The target is a peptidase A2 domain-containing protein from Archaea, and the sequence used here may represent just one domain of it. Its binding site combines strands, loops and a helical patch, with aromatic and aliphatic side chains lying among charged ones.

Target sequence: MIKIPYVSWRGRYCPLVEVQIINQDKIVRTLAYLDTGATYSVFHADFAEELGLDIYSGERKDITVGDGGMIPLYLFELKLIIEQIHIDALIGFSDRLGTGINIIGREGVLDDYMVCFDGKNREVIWHV

The binder is a nanobody, which starts as: EVQLVESGGGLVQAGGSLRLSCVASGISLRLRPMAWYRQPPGNERDWVATIALGVTDYADSVKGRFTVSRDNAKNTLYLQMNSLEPEDTATYYCWDPLSDIWGQGTLVTVSS

The two are predicted to dock like this:
Amino acid sequence: MIKIPYVSWRGRYCPLVEVQIINQDKIVRTLAYLDTGATYSVFHADFAEELGLDIYSGERKDITVGDGGMIPLYLFELKLIIEQIHIDALIGFSDRLGTGINIIGREGVLDDYMVCFDGKNREVIWHV
Amino acid sequence: EVQLVESGGGLVQAGGSLRLSCVASGISLRLRPMAWYRQPPGNERDWVATIALGVTDYADSVKGRFTVSRDNAKNTLYLQMNSLEPEDTATYYCWDPLSDIWGQGTLVTVSS
């Protein structure tokens, strides 16, 4: 198992983890919130540009957010690294990321693992 | 190697303004979540402001008076501080959560 400490964000400790997304020889590093309430992982569209992706070649899904609003999401199968965990993941990109925080969701990432959120010790426990 | 260098601190009268700078090297600030913290004398380090992917957020005590921004061409993070109060006296730090690197800090003293 792998333990990932929470990160202080906006004055609160959150399950915000460093991720790497890889497309061939292009790599981006950023932070993403582990969100069991999200069906898909959502990253800002500008990261797709850095990865050399044509966002419109991805599979489009319209997803419901907030109080019923919808945003377009463009899905790609990409390599995702979280700590030492290498995942063939389903990653969505959107230019409508309202909170400014990238999200790791259930499809093709969280639902493939037992992931524990230990709020008392402020750490994520990832079983592989 | 990531380095963050703060500057722009100094002595200012209450009601005055200052702009702090944080110059980054070894990383690009483009798309990078960044934060400002401050440590009042004899106290713990407190969150001030965050900027991530064009979204900004502020501690309640500074909201409406402070503005965080960045200049990607200069690879520099800014904190514009207006309507300064003596309670704003602190050493101000910029922080990169991805590398967990802090700057050395810049002292702001607000006199009554």

The nanobody meets the site with its three binding loops, CDR1, CDR2 and CDR3, and with part of its framework. Residues are numbered sequentially along each chain, not by an antibody scheme. However believable, all structures and binding effects here are computed, not measured. Each mutant is made from, and compared with, the best design so far, called the current lead.

## Mutant 1: Thr50 to Ile

The first swap is threonine 50 to isoleucine, in CDR2, where the threonine rests against the target's Trp9. Computed binding stays about the same, so the starting design remains the current lead. Isoleucine keeps that contact and adds the target's Arg10, while other binder residues pick up contacts with target Gly100 and Ile101. Extra contacts do not necessarily bring a predicted gain.

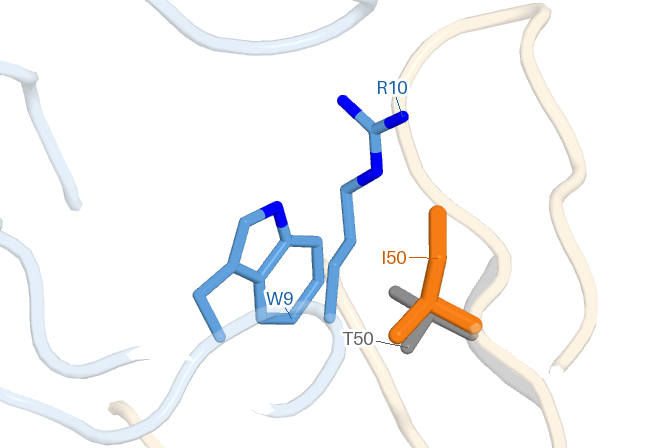
Threonine 50 (gray) to isoleucine (orange), with the target's Trp9 and Arg10 in blue. Dashes in these pictures mark polar contacts in a single prediction; the text goes by what most predictions agree on, which may be fewer bonds.

## Mutant 2: Leu31 to Ile

In CDR1, the binder's Leu31 lies against Asp46 and Phe47 on a target helix. Changing leucine 31 to isoleucine is predicted to impair binding. The mutant cannot be placed reliably on the target, so its contacts are unknown. Isoleucine is just as large and hydrophobic but branches closer to the backbone, which suggests that shape matters here.

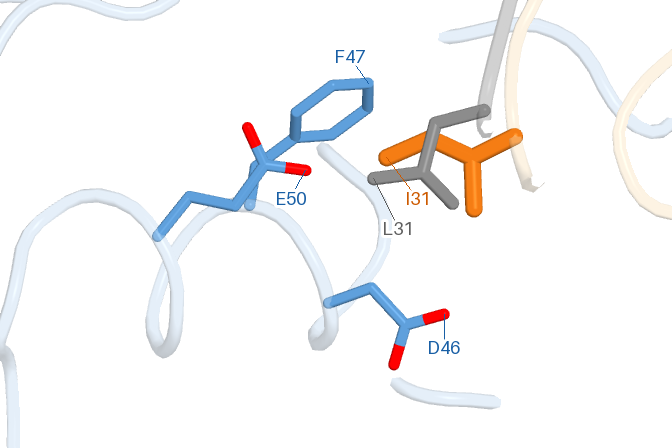
Leucine 31 to isoleucine, beside the target's Asp46, Phe47 and Glu50.

## Mutant 3: Leu31 to Ser

Swapping leucine 31 to serine puts a small polar group where the binder meets target Asp46 and Phe47. Computed binding goes down sharply. Again, no dependable model of the complex emerges. Serine probably offers too little nonpolar surface to cover the phenylalanine ring.

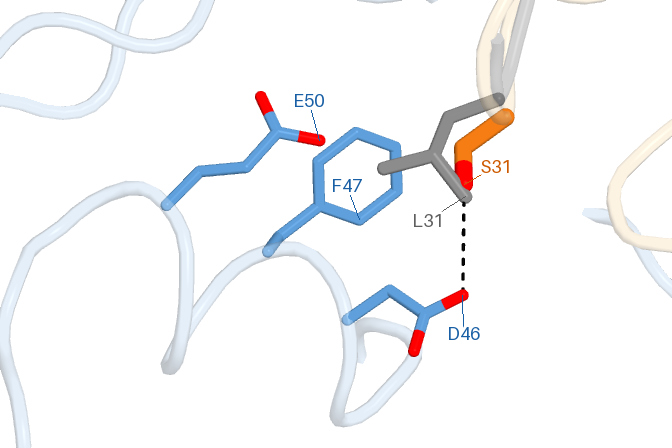
Leucine 31 to serine, with target residues Asp46, Phe47 and Glu50.

## Mutant 4: Leu98 to Phe

Leu98, in the binder's CDR3, nestles against the target's strand residues Glu18, Arg29, Thr30 and Leu31. The swap of leucine 98 to phenylalanine brings a large predicted loss. The binding geometry is too uncertain to read contacts from, but a broad, rigid ring may not fit where leucine does.

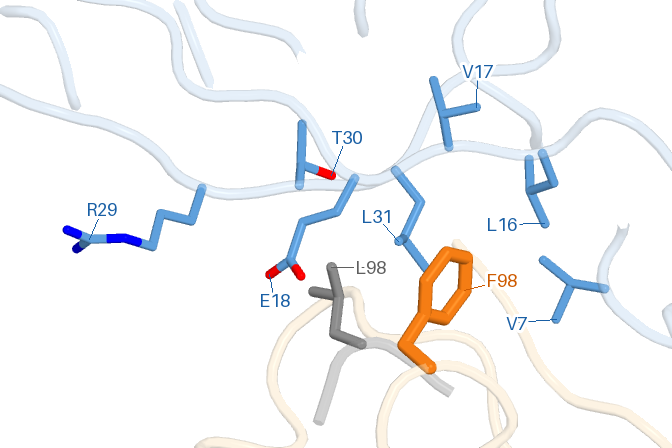
Leucine 98 to phenylalanine, among target residues including Glu18, Arg29, Thr30 and Leu31.

## Mutant 5: Ser99 to Asp

Next is serine 99 to aspartate, at a CDR3 position that has no lasting contact with the target. Predicted binding is much stronger, and this mutant becomes the current lead. Asp99 forms a salt bridge, a pairing of opposite charges, with the target's Arg29. That arginine also lies near the binder's own Arg32, so the acid may both add an attraction and ease a repulsion.

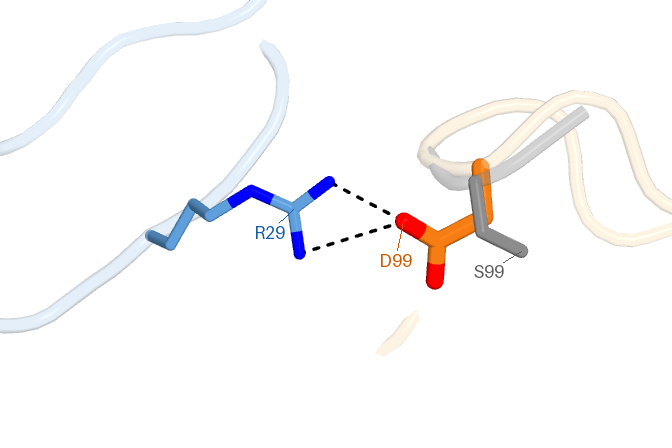
Serine 99 to aspartate, shown with the target's Arg29.

## Mutant 6: Asp99 to Glu

Changing aspartate 99 to glutamate lengthens the side chain paired with target Arg29 by one carbon. The swap is predicted to diminish binding, so aspartate stays. Glutamate still forms the salt bridge, and the contacts alone do not explain the difference. The longer, more flexible chain may cost more to hold in place.

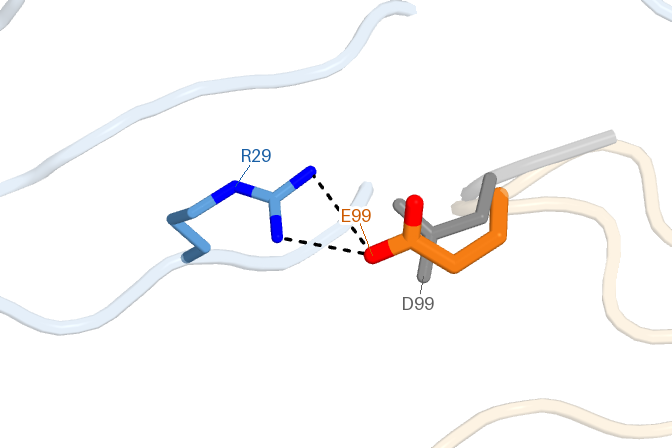
Aspartate 99 to glutamate, next to the target's Arg29.

## Mutant 7: Pro33 to Leu

The binder's Pro33, in CDR1, touches the target's Trp9 and Leu31. Swapping proline 33 to leucine is predicted to improve binding, and Leu33 joins Asp99 in the current lead. Leucine keeps both partners and reaches target Ile101, although binder Ala52 and Asp57 stop packing against target Trp9 and Arg10, respectively. The larger side chain probably fills this hydrophobic patch more completely.

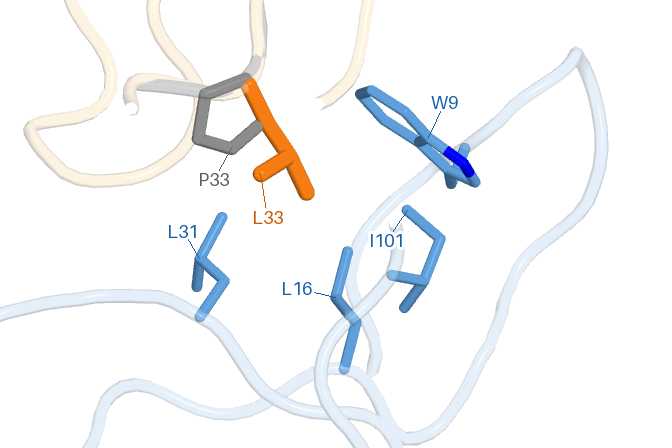
Proline 33 to leucine, with the target's Trp9, Leu16, Leu31 and Ile101.

## Mutant 8: Leu98 to Arg

The swap of leucine 98 to arginine places a positive charge on the residue lying across target Glu18, Arg29, Thr30 and Leu31. Predicted binding is far weaker. Arginine retains those neighbors and hydrogen bonds to the backbone of Arg29, but it also brings its charge close to that residue's own. Elsewhere, binder Leu31 loses touch with target Glu50. Repulsion and extra bulk likely outweigh the new bond.

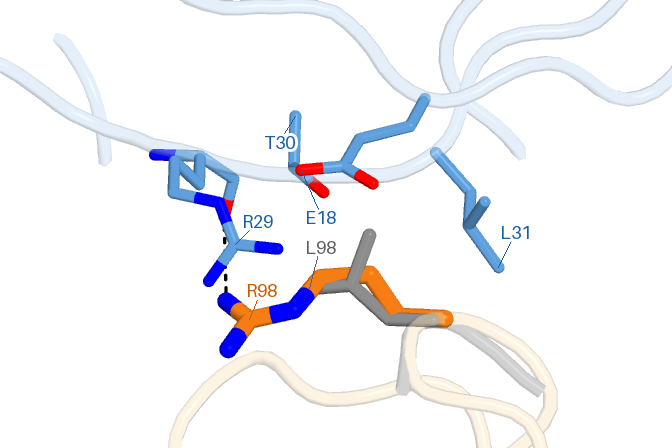
Leucine 98 to arginine, with the target's Glu18, Arg29, Thr30 and Leu31.

## Mutant 9: Pro97 to Ala

In the current lead, Pro97 of CDR3 sits against the target's Trp9 and Leu31. Trimming proline 97 to alanine leaves computed binding essentially unchanged, and the swap is not kept. Alanine touches only Trp9, while binder Ala52 and Trp95 also settle against that tryptophan. Small adjustments nearby may make up for the lost contact.

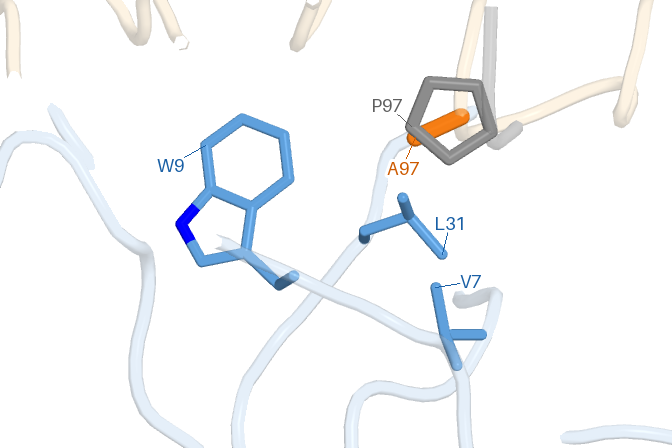
Proline 97 to alanine, near the target's Val7, Trp9 and Leu31.

## Mutant 10: Leu33 to Tyr

Changing leucine 33 to tyrosine brings an aromatic ring to the position that contacts target Trp9, Leu31 and Ile101. There is no clear predicted gain or loss, so leucine stays. Tyrosine keeps these partners, adds target Leu16, and hydrogen bonds to target Asn102 and the backbone of target Leu31. Burying a hydroxyl group means giving up its bonds to water, which may cancel the benefit.

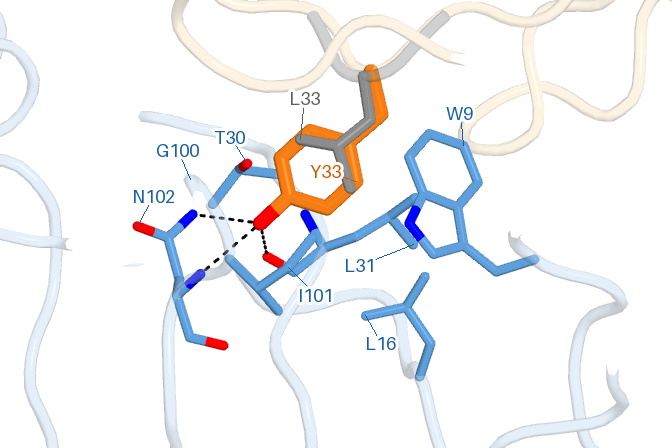
Leucine 33 to tyrosine, among target residues including Trp9, Leu16, Leu31, Ile101 and Asn102.

## Mutant 11: Asp99 to Gln

With aspartate 99 to glutamine, a neutral amide replaces the acid that pairs with the target's Arg29. Computed binding goes down. Glutamine only grazes the arginine, and the salt bridge is gone. Taken with serine and glutamate, this suggests that the position favors a negative charge on a short side chain.

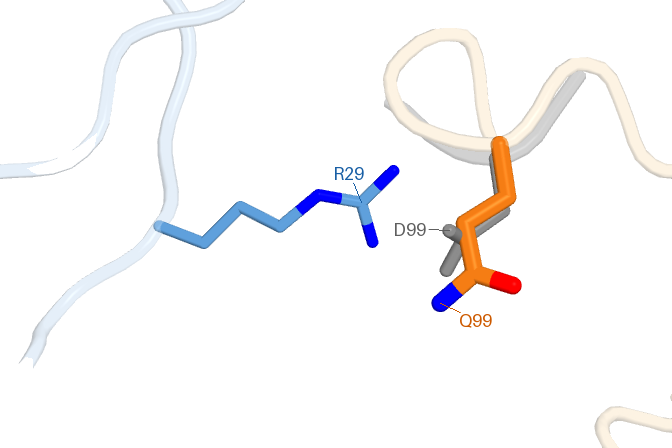
Aspartate 99 to glutamine, alongside the target's Arg29.

## Mutant 12: Leu31 to Pro

The binder's Leu31 now lies against target Asp46, Phe47 and Glu50. Swapping leucine 31 to proline is predicted to impair binding severely. Proline keeps only Phe47, and the salt bridge from binder Arg30 to target Glu50 disappears, along with some CDR2 packing. Its ring covers less of the helix and may also reshape the loop by restricting the backbone.

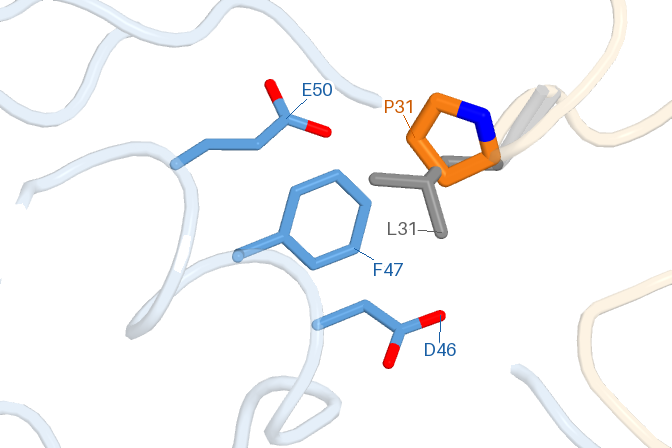
Leucine 31 to proline, shown with the target's Asp46, Phe47 and Glu50.

## Mutant 13: Ile51 to Pro

Ile51, in the binder's CDR2, makes only glancing contact with target Trp9. Changing isoleucine 51 to proline gives a predicted loss. Proline has no persistent target contact, and binder Pro97 comes away from Trp9. The cause is probably indirect: proline lacks the backbone amide hydrogen and may disturb the structure that positions neighboring residues.

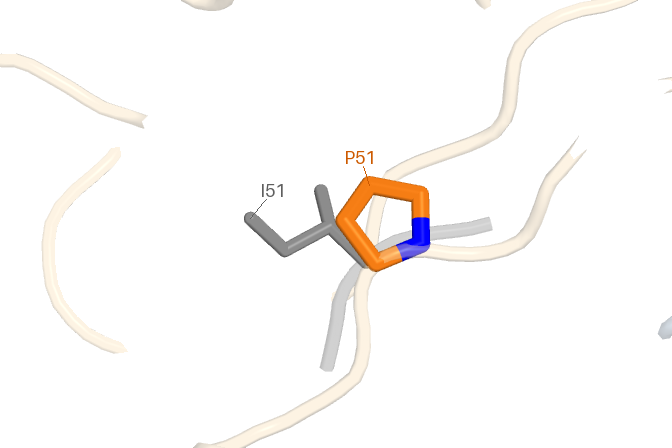
Isoleucine 51 to proline, with no target residue near enough to be drawn.

## Mutant 14: Asp57 to Pro

The swap of aspartate 57 to proline removes a CDR2 acid that forms a salt bridge with the target's Arg10. Predicted binding holds about level, and the current lead is retained. Proline leans against the arginine instead. Either this packing compensates, or the salt bridge contributes little, as is common for charge pairs exposed to water.

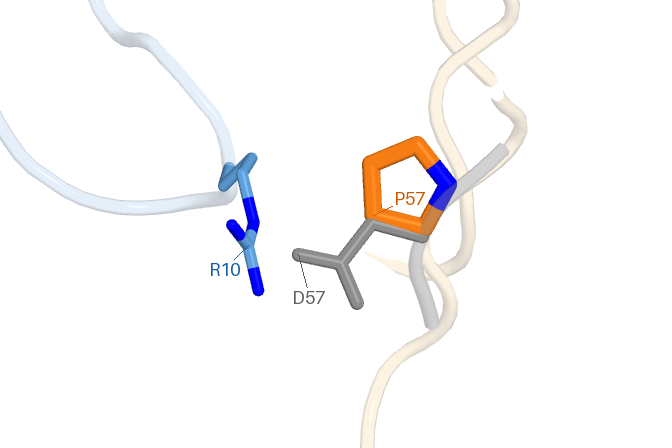
Aspartate 57 to proline, beside the target's Arg10.

## Mutant 15: Arg30 to Lys

The binder's Arg30, in CDR1, pairs with the target's Glu50. After the swap of arginine 30 to lysine, computed binding is much the same, and arginine stays. Lysine keeps the positive charge but finds no stable partner on the target. This particular salt bridge therefore seems dispensable, though a looser attraction between the charges may persist.

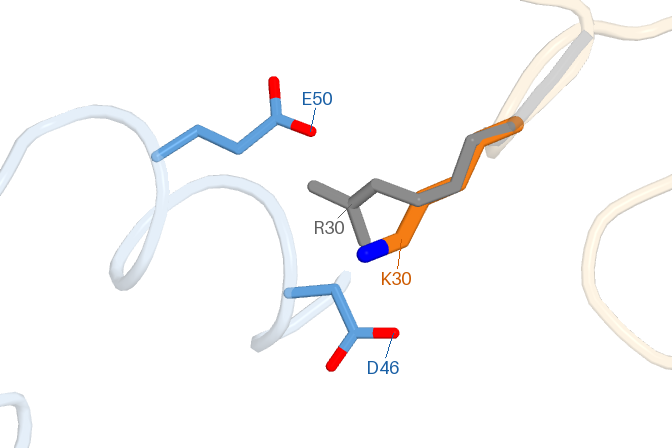
Arginine 30 to lysine, with the target's Asp46 and Glu50.

## Mutant 16: Leu53 to Phe

Leu53 of the binder's CDR2 contacts target His44, Phe47 and Gly100. Enlarging leucine 53 to phenylalanine makes little difference to predicted binding, and the swap is not carried forward. The ring keeps those contacts and reaches target Leu97, while the residue's backbone hydrogen bonds to that of Gly100. There appears to be room for a ring here, but little reward for it.

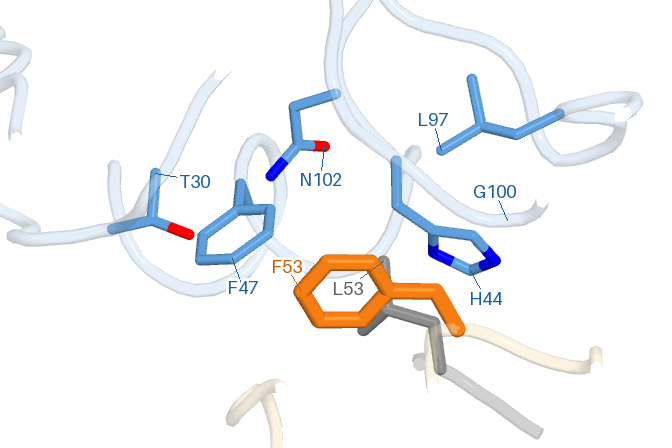
Leucine 53 to phenylalanine, among target residues including His44, Phe47, Leu97 and Gly100.

## Mutant 17: Trp95 to Leu

Changing tryptophan 95 to leucine shrinks a CDR3 side chain that rests on the target's Ser8. Computed binding hardly moves, so the current lead stands. Leucine has no consistent contact with the target, and binder Pro97 parts from target Leu31. Despite its size, the tryptophan seems to contribute little at the interface.

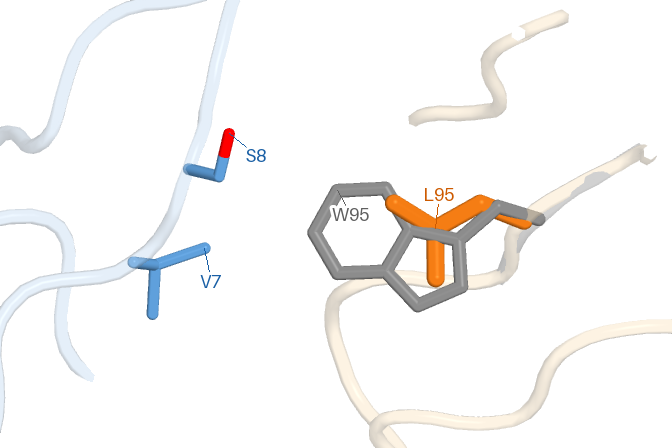
Tryptophan 95 to leucine, near the target's Val7 and Ser8.

## What the predictions favor

The best design overall carries two swaps, serine 99 to aspartate and proline 33 to leucine. Its predicted binding is much stronger than that of the starting nanobody, and its interface is modelled with confidence.

Final sequence: EVQLVESGGGLVQAGGSLRLSCVASGISLRLRLMAWYRQPPGNERDWVATIALGVTDYADSVKGRFTVSRDNAKNTLYLQMNSLEPEDTATYYCWDPLDDIWGQGTLVTVSS

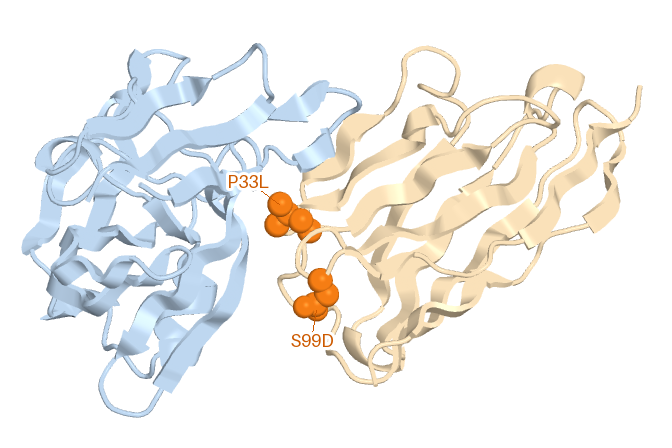
The final complex, with the target in pale blue, the binder in pale orange, and the swapped side chains Leu33 and Asp99 as orange spheres.

The predictions favor a binder anchored by leucines at positions 31 and 98, the first against the target helix around Phe47 and the second across the target's Glu18, Arg29, Thr30 and Leu31. They favor a short acid at binder position 99, facing target Arg29, with aspartate preferred over glutamate, glutamine and serine. At binder position 33, they favor a sizable hydrophobic side chain for the patch formed by target Trp9, Leu31 and Ile101, where leucine and tyrosine do about equally well.

Binder positions 30, 50, 53, 57, 95 and 97 each tolerate the one alternative tried, even as contacts come and go. The swaps to avoid, by these predictions, are those that shrink or reshape the binder's Leu31, put a bulky ring or a long, positively charged side chain at 98, lengthen or neutralize the acid at 99, or introduce proline at 51.